Nanobody variants against thioredoxin

The target was thioredoxin: MKQIHAYEELQSFLQNNEKALVYVMTTGCSVCHADYPKVKAIVTDVNIPSVYLLADEVPEAAGQLSLFSSPVVILFNHEKEYHRQARIIDFDMLKLRISQLLQEY

The starting nanobody, numbered sequentially along its chain: QLQLVESGGGLVQAGGSLRLSCTASGRTYLNGWFRQGPGKEREFVALIVVKDGKTYYADSVKGRFTISRDNAKNTLYLQMNSLKSEDTAVYYCAASTSSSGLFFESGYWGKGTRVTVSS

Predicted starting complex, target first:
Amino acid sequence: MKQIHAYEELQSFLQNNEKALVYVMTTGCSVCHADYPKVKAIVTDVNIPSVYLLADEVPEAAGQLSLFSSPVVILFNHEKEYHRQARIIDFDMLKLRISQLLQEY
Amino acid sequence: QLQLVESGGGLVQAGGSLRLSCTASGRTYLNGWFRQGPGKEREFVALIVVKDGKTYYADSVKGRFTISRDNAKNTLYLQMNSLKSEDTAVYYCAASTSSSGLFFESGYWGKGTRVTVSS
């Protein structure tokens, strides 16, 4: 998964990928780092465009995406939020929502 | 425990101004304002990165609202100008445990201060 370092970079990624996953971590979040390989395995298996960011290093994204906790996983459809999970990620639900997203127009 | 207290809300006519303040009872880095309108989810208004002083605003408030800090008083401000009826909400301040951190690292929120903008 590629790392985003600026909010403008995230906007470009969403503009160029109609269906996308964004994984949000913070530097000191051990749960985020433990969950990262699980998210990475899912996005690789289903081949959905994906990026991650450290919200403490990208404050504009933290504000604009209303990131009140970490980790956060967000699915986008045509730059609009389709699905979000925060703090405790249900990986079965995530797989289901990705499958549904990929079937949307 | 850490307590965040917002103040300065009230009833104001459209086009008017209000200044919100937020103070904390302990060591923390006050860095954000959020709001919750009637029947809506809490939404981002403004944030300031304490370490470098950079500010960011929701599109709906850019050019009308200004976030600032007084580091000596550990006080966060939101200057709200050209108020509109859509700005009616309970306004919450937020804090982090690090000067480079953001509101999400602490989970600290105030009780809110109500702003009502009449037309």

All structures and binding effects here were computed, and it would take experiments to confirm them.

With V49Q, L102V and E105K, predicted binding fell far below that of the starting design, which remained the template. Binder V49 and L102 had both rested on target P59, while E105 had no lasting contact. The mutant could not be placed reliably. A polar amide and a shortened side chain may have made a poor cover for the proline ring.

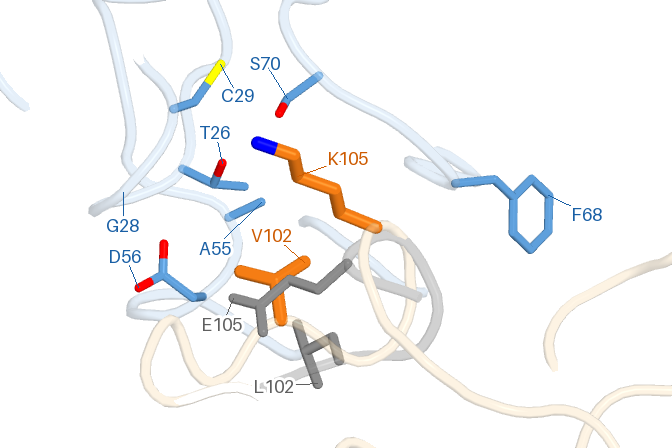
L102V and E105K near target T26, D56 and F68, with old side chains gray, new ones orange and target residues blue. Throughout, dashed lines are the polar contacts of just the one model drawn; the description keeps to bonds found in a majority of the models.

Under L47I, Y56H and F104W, the modelled interface became much weaker, with no dependable binding geometry. In the template, L47 lay against target P59, Y56 against P59 and E60, and F104 against F68. The changes reshaped both hydrophobic patches at once, so either could have been responsible.

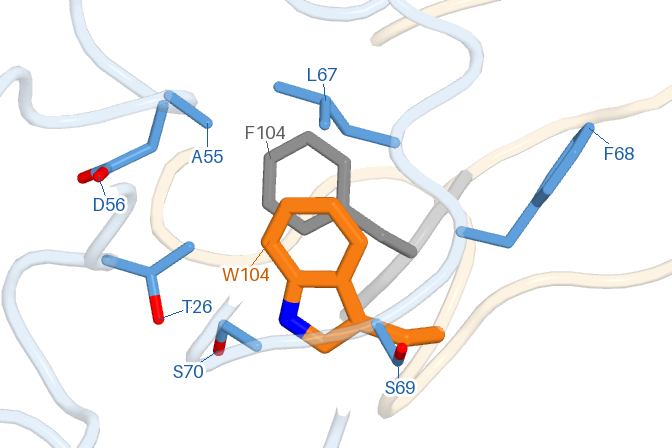
F104W beside target L67, F68 and S69.

Y56R and F104T on the binder sent predicted binding far below the template's. The rings that had covered target P59, E60 and F68 were gone, and no convincing complex emerged. Arginine can pair with glutamate, but any attraction to target E60 apparently failed to make up for the lost packing.

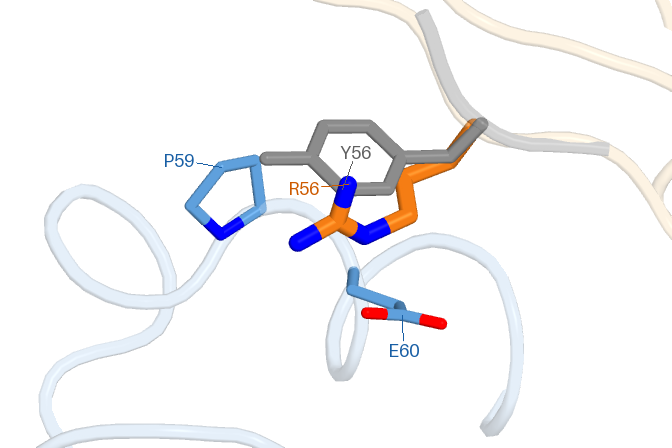
Y56R near target P59 and E60, with the mutant laid onto the template's pose.

Y56F and E105D in the binder greatly strengthened predicted binding, and this mutant became the template. Y56 had touched target P59 and E60, whereas F56, lacking the hydroxyl, touched only E60. D105 grazed target F68, where E105 had made no steady contact. Binder L47 moved from target P59 to E60, and L102 also left P59. Along the target's loop, binder F34 gained S66, and F104 formed a main-chain hydrogen bond with L67. Better seating on that loop may explain the gain, though neither change was tested alone.

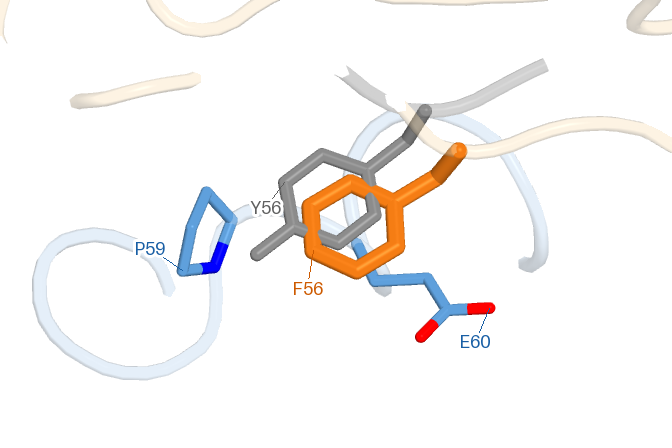
Y56F beside target P59 and E60.

When S100K, F103S and F104M went in, the template was predicted to be much the better binder. Its S100 only brushed target T26 and D56, but F103 spread over T26 and the loop from L67 to S70, and F104 met A62 and F68 while bonding to L67. Losing both rings probably explains why the mutant had no well-defined pose.

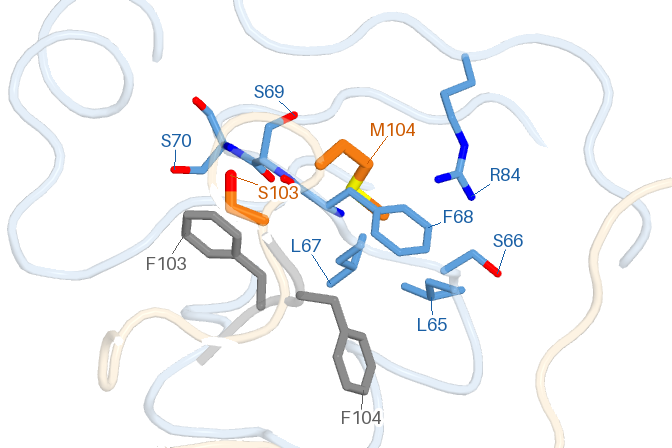
F103S and F104M near target L67, F68 and S69, with the mutant laid onto the template's pose.

L47M, S100G and S106G amounted to a large downgrade in predicted binding, with the docking left uncertain. Binder L47 had leaned on target E60, while S100 skimmed T26 and D56, and S106 skimmed F68. Such light serine contacts explain little, although the glycines may have loosened the binder's long CDR3 loop.

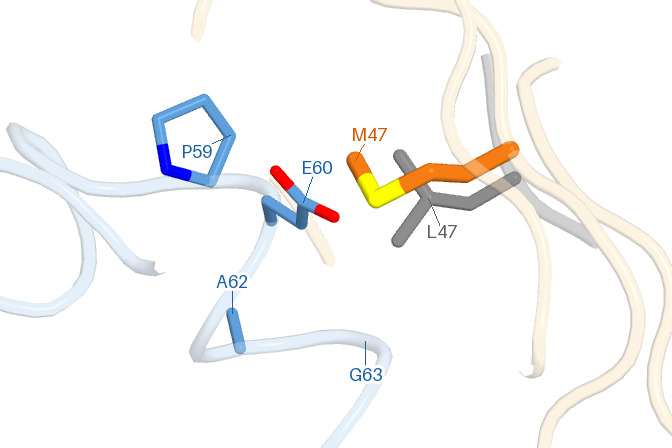
L47M near target P59, E60 and G63.

With F103N and F104V, binding weakened sharply in the prediction, and no trustworthy pose remained. The phenylalanines that had shared target F68 gave way to a small amide and a short branched chain, again suggesting that this surface needed large nonpolar partners.

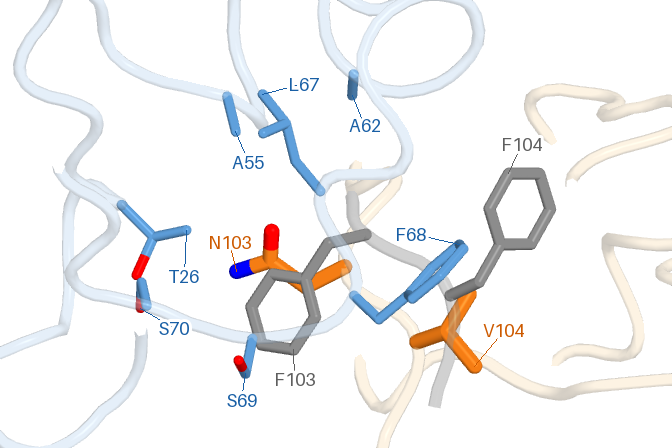
F103N and F104V near target A62, L67 and F68.

Under T97A, F103W and F104Y, the computed interface became much stronger, and the mutant took over as template. The pose shifted. W103 gave up F103's packing on target T26, L67, S69 and S70, lay against A62 and F68, and hydrogen-bonded to the A62 backbone. It also made the main-chain bond to target L67 previously supplied by F104, while Y104 merely grazed F68. Binder R42 reached target F68, and L102 traded D56 for T26 and L67. Position 97 had no stable contact before or after. The indole, a broad ring with an NH donor, was the likeliest contributor, but it was not isolated.

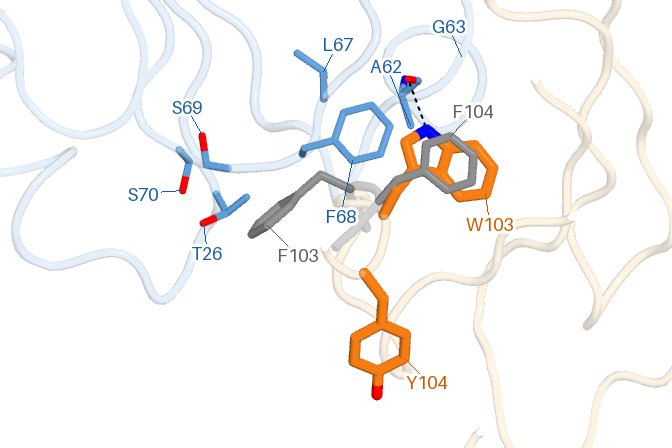
F103W and F104Y beside target A62, L67 and F68.

F56Y, S100N and W103P on the binder brought predicted binding steeply down, leaving no reliable placement. F56 had contacted target E60, and S100 had lightly touched T26, A55 and D56. Proline has neither an indole nor a backbone NH, so it could not donate hydrogen bonds in place of W103 at target A62 and L67.

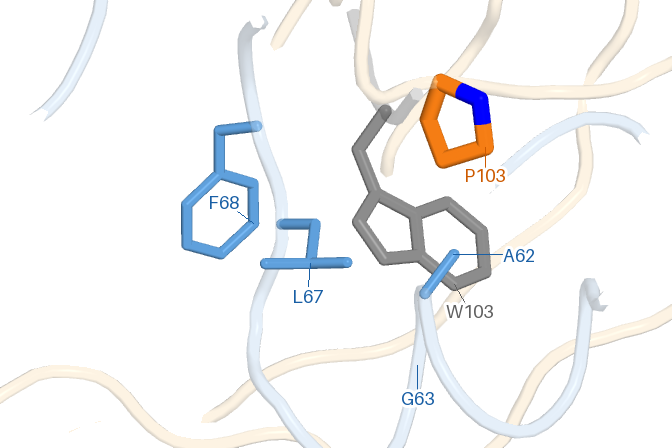
W103P near target A62, L67 and F68.

S100Y and W103Y in the binder greatly weakened modelled binding, and the complex was poorly defined. Tyrosine kept position 103 aromatic, but its hydroxyl may have been badly placed for the target A62 backbone. Added bulk at binder position 100, at the edge of target T26, A55 and D56, could also have interfered.

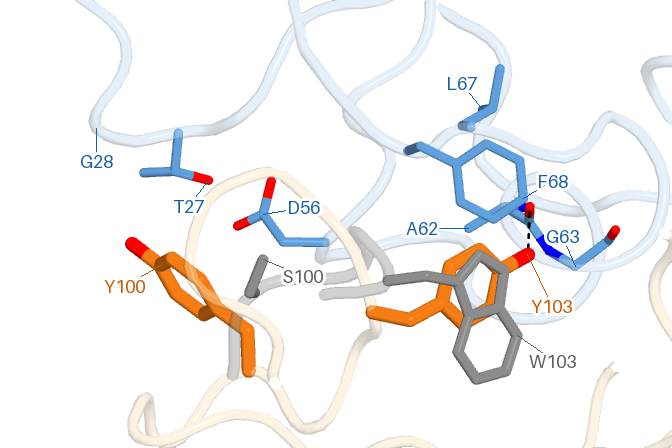
W103Y and S100Y with target D56, A62, L67 and F68.

Once F56R and Y104A were introduced, the template was expected to bind far better than the mutant, which found no credible pose. Binder F56 had lain on target E60, and Y104 had just reached F68. Arginine again brought no evident benefit beside the glutamate, though removing Y104 may also have unsettled the binder's loop.

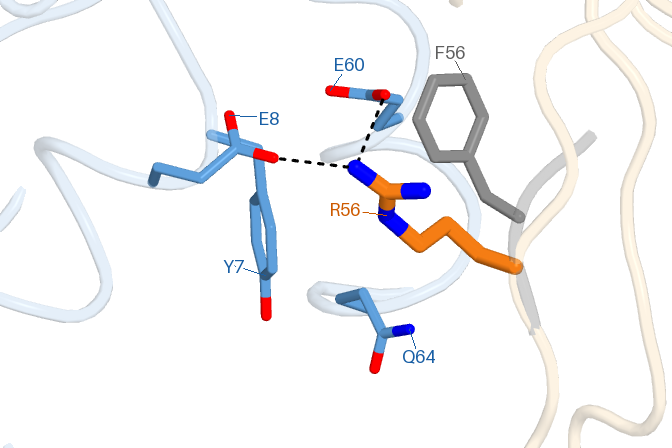
F56R near target E8, E60 and Q64.

L30Q, V49N and F56T were a severe downgrade to computed binding. Binder L30 had skimmed target P59 and A62, V49 had covered P59, and F56 had covered E60. The mutant's orientation was unresolved, plausibly because polar side chains replaced the nonpolar ones facing this helix.

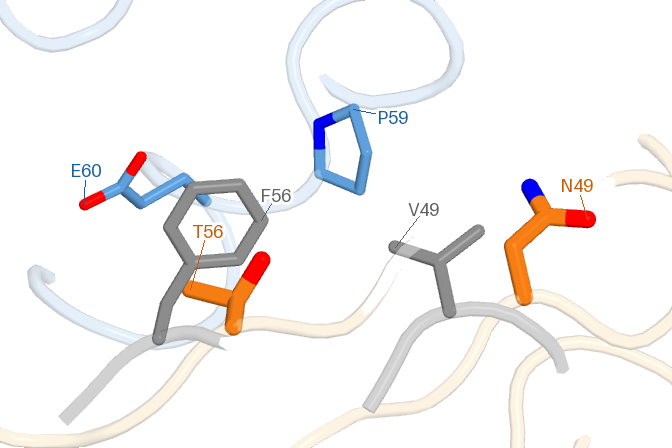
F56T and V49N beside target P59 and E60.

With F56Y, W103F and Y104G, predicted binding dropped a long way. Y56 still met target E60, but F103 kept only F68, losing the hydrogen bonds to A62 and L67. Binder R42 left target F68, and L47 left E60. G104 replaced a glancing contact on target F68 with a main-chain bond, while binder S100 gained D56 and L102 gained A55 and F68. These additions evidently did not compensate.

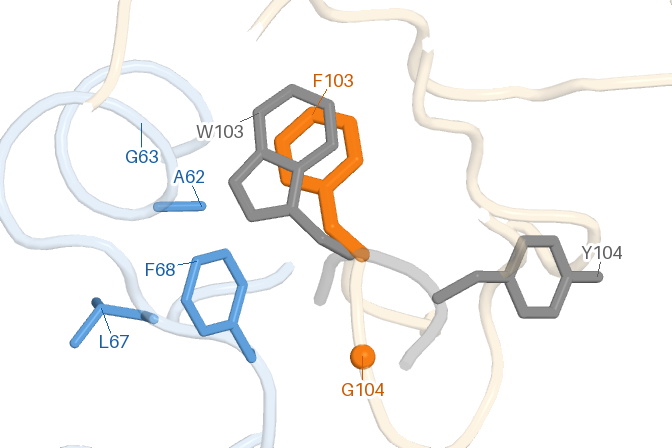
W103F and Y104G near target A62, L67 and F68.

Under F56Y, S99K and W103F, the predicted interface became far weaker. Y56 stayed on target E60, and K99, like the serine, hardly touched target D56. F103 preserved the packing against target A62 and F68 but lost W103's hydrogen bonds, and binder R42 came off F68. This suggested that tryptophan offered more than hydrophobic bulk, although the other changes could have contributed.

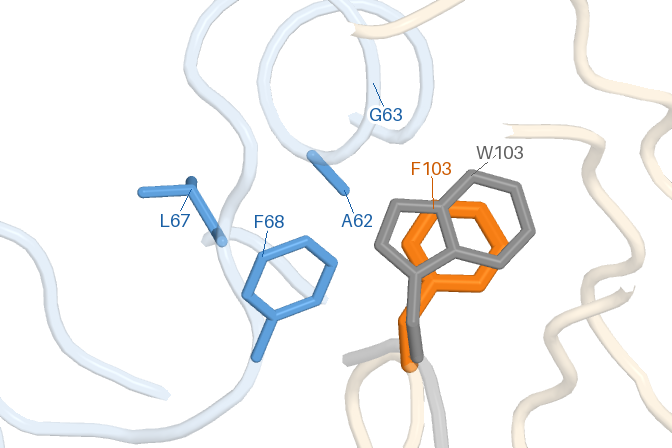
W103F beside target A62, L67 and F68.

L47Q, F56N and W103M on the binder left expected binding far below the template's, with no clear docking. Amides replaced the hydrophobic side chains on target E60. Methionine could offer neither a flat ring to target F68 nor a side-chain donor to A62, so both patches probably suffered.

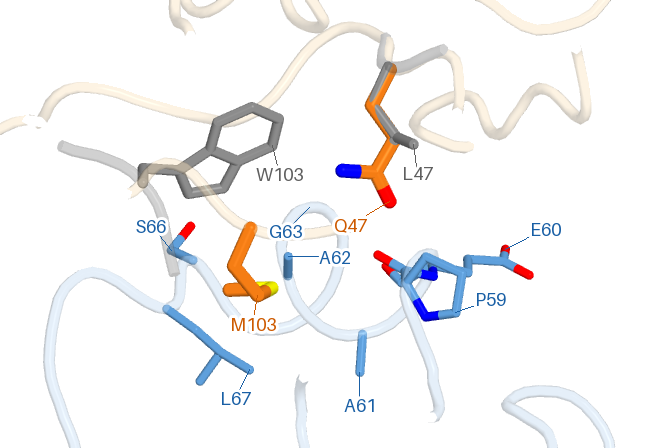
W103M and L47Q near target E60, A62 and L67, with the mutant laid onto the template's pose.

F56M and S99T in the binder weakened predicted binding heavily, and the pose became uncertain. S99 had only grazed target D56, so the likelier cause was exchanging the rigid ring on target E60 for a flexible chain. Hydrophobicity alone may not have sufficed there.

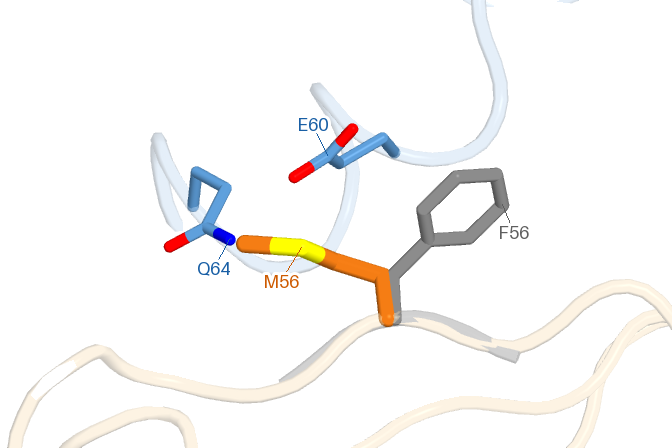
F56M near target E60 and Q64, with the mutant laid onto the template's pose.

When L30N, S100R and L102V went in, the template remained by far the better predicted binder. N30 lost leucine's light touch on target P59 and A62, R100 brushed only D56, and V102 sat on D56 instead of spanning T26, L67 and S69. In the shifted pose, binder L47 moved from target E60 to P59, V49 left P59, and Y104 settled on L67 and F68. W103 lost its bond to target A62, suggesting that it depended on how the surrounding residues seated the binder.

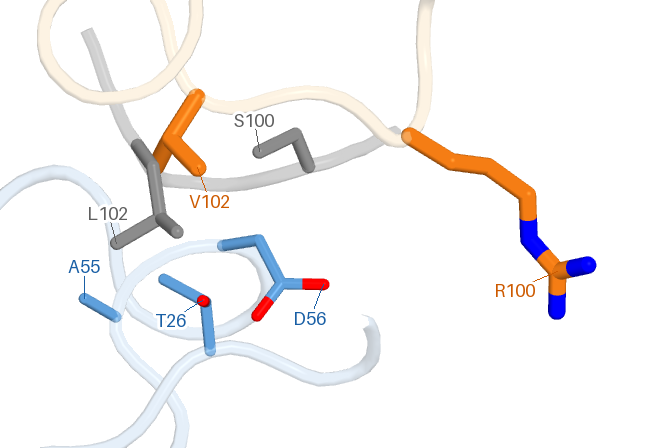
L102V and S100R near target T26, A55 and D56, with the template laid onto the new pose.

L47N, F56Y and S100N came out as a major downgrade to modelled binding. N47 swapped packing on target E60 for a hydrogen bond to the P59 backbone, Y56 covered both P59 and E60, and N100 kept only a faint contact with D56. Although unchanged, binder W103 lost its bonds to target A62 and L67, and R42 lost F68. Changes along the helix may thus have disturbed the grip on the loop.

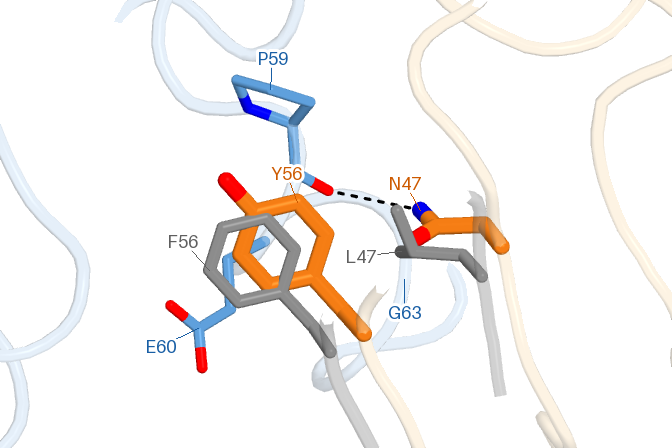
L47N and F56Y beside target P59, E60 and G63.

With F56Y and W103P, predicted binding weakened greatly and the binder shifted. Y56 added target P59 to E60, while P103 abandoned A62, L67 and F68 for target V31. Binder L47 moved from target E60 to F68, R42 left F68, and Y57 lost its backbone hydrogen bond to Q64. Removing the tryptophan anchor probably allowed this rearrangement.

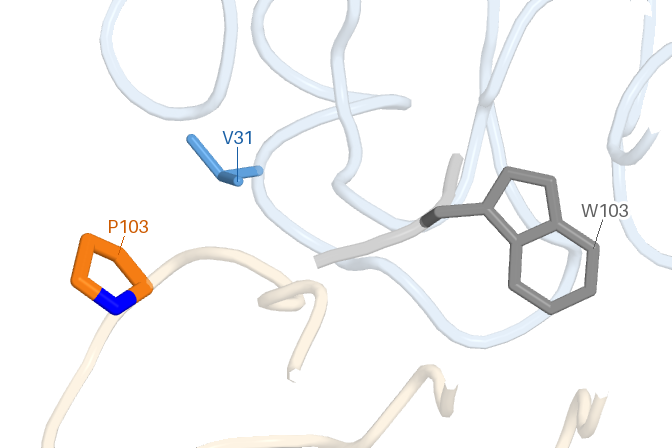
W103P near target V31, with the template laid onto the new pose.

The best design overall carried Y56F, T97A, F103W, F104Y and E105D. Its interface was modelled with confidence, and it was predicted to bind far better than the start.

Its sequence was: QLQLVESGGGLVQAGGSLRLSCTASGRTYLNGWFRQGPGKEREFVALIVVKDGKTFYADSVKGRFTISRDNAKNTLYLQMNSLKSEDTAVYYCAASASSSGLWYDSGYWGKGTRVTVSS

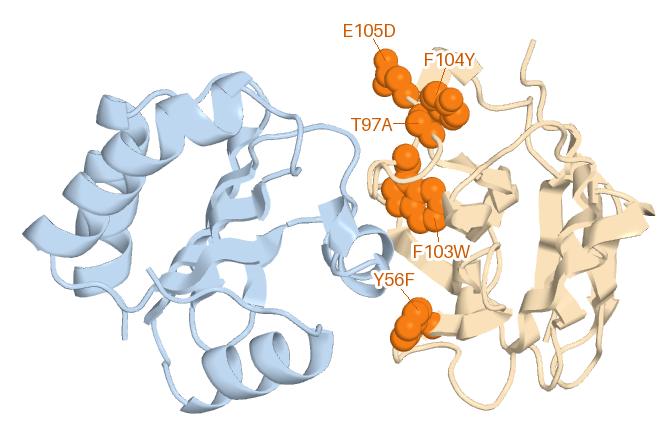
The whole final complex, with thioredoxin pale blue, the binder pale orange and the side chains that differ from the start as orange spheres.

The predictions favored a binder that covered both the target's helical surface from P59 to Q64 and the adjoining loop around F68. On the helix, they favored phenylalanine at binder position 56 and leucine at 47 against target E60, with a compact nonpolar V49 on P59. At the loop, they favored tryptophan at 103, packed against target A62 and F68 and hydrogen-bonded to the backbones of A62 and L67, and a leucine at 102 long enough to reach T26, L67 and S69.

Several binder residues that were never varied completed the interface. F34, R42 and W109 surrounded target F68, F44 lay on G63 and Q64, Y57 made a backbone hydrogen bond to Q64, and Y29 touched P59 while bonding to the target D56 backbone.

The predictions disfavored mutants with polar replacements facing the helix, with tyrosine, histidine, arginine or methionine at binder position 56, with anything smaller than tryptophan at 103, or with valine at 102 or added glycines in CDR3. Since every mutant combined changes, these preferences remained inferences. Together they pointed to close nonpolar packing backed by hydrogen bonds to the target's main chain, with no sign that pairing its acidic side chains with positive charges helped.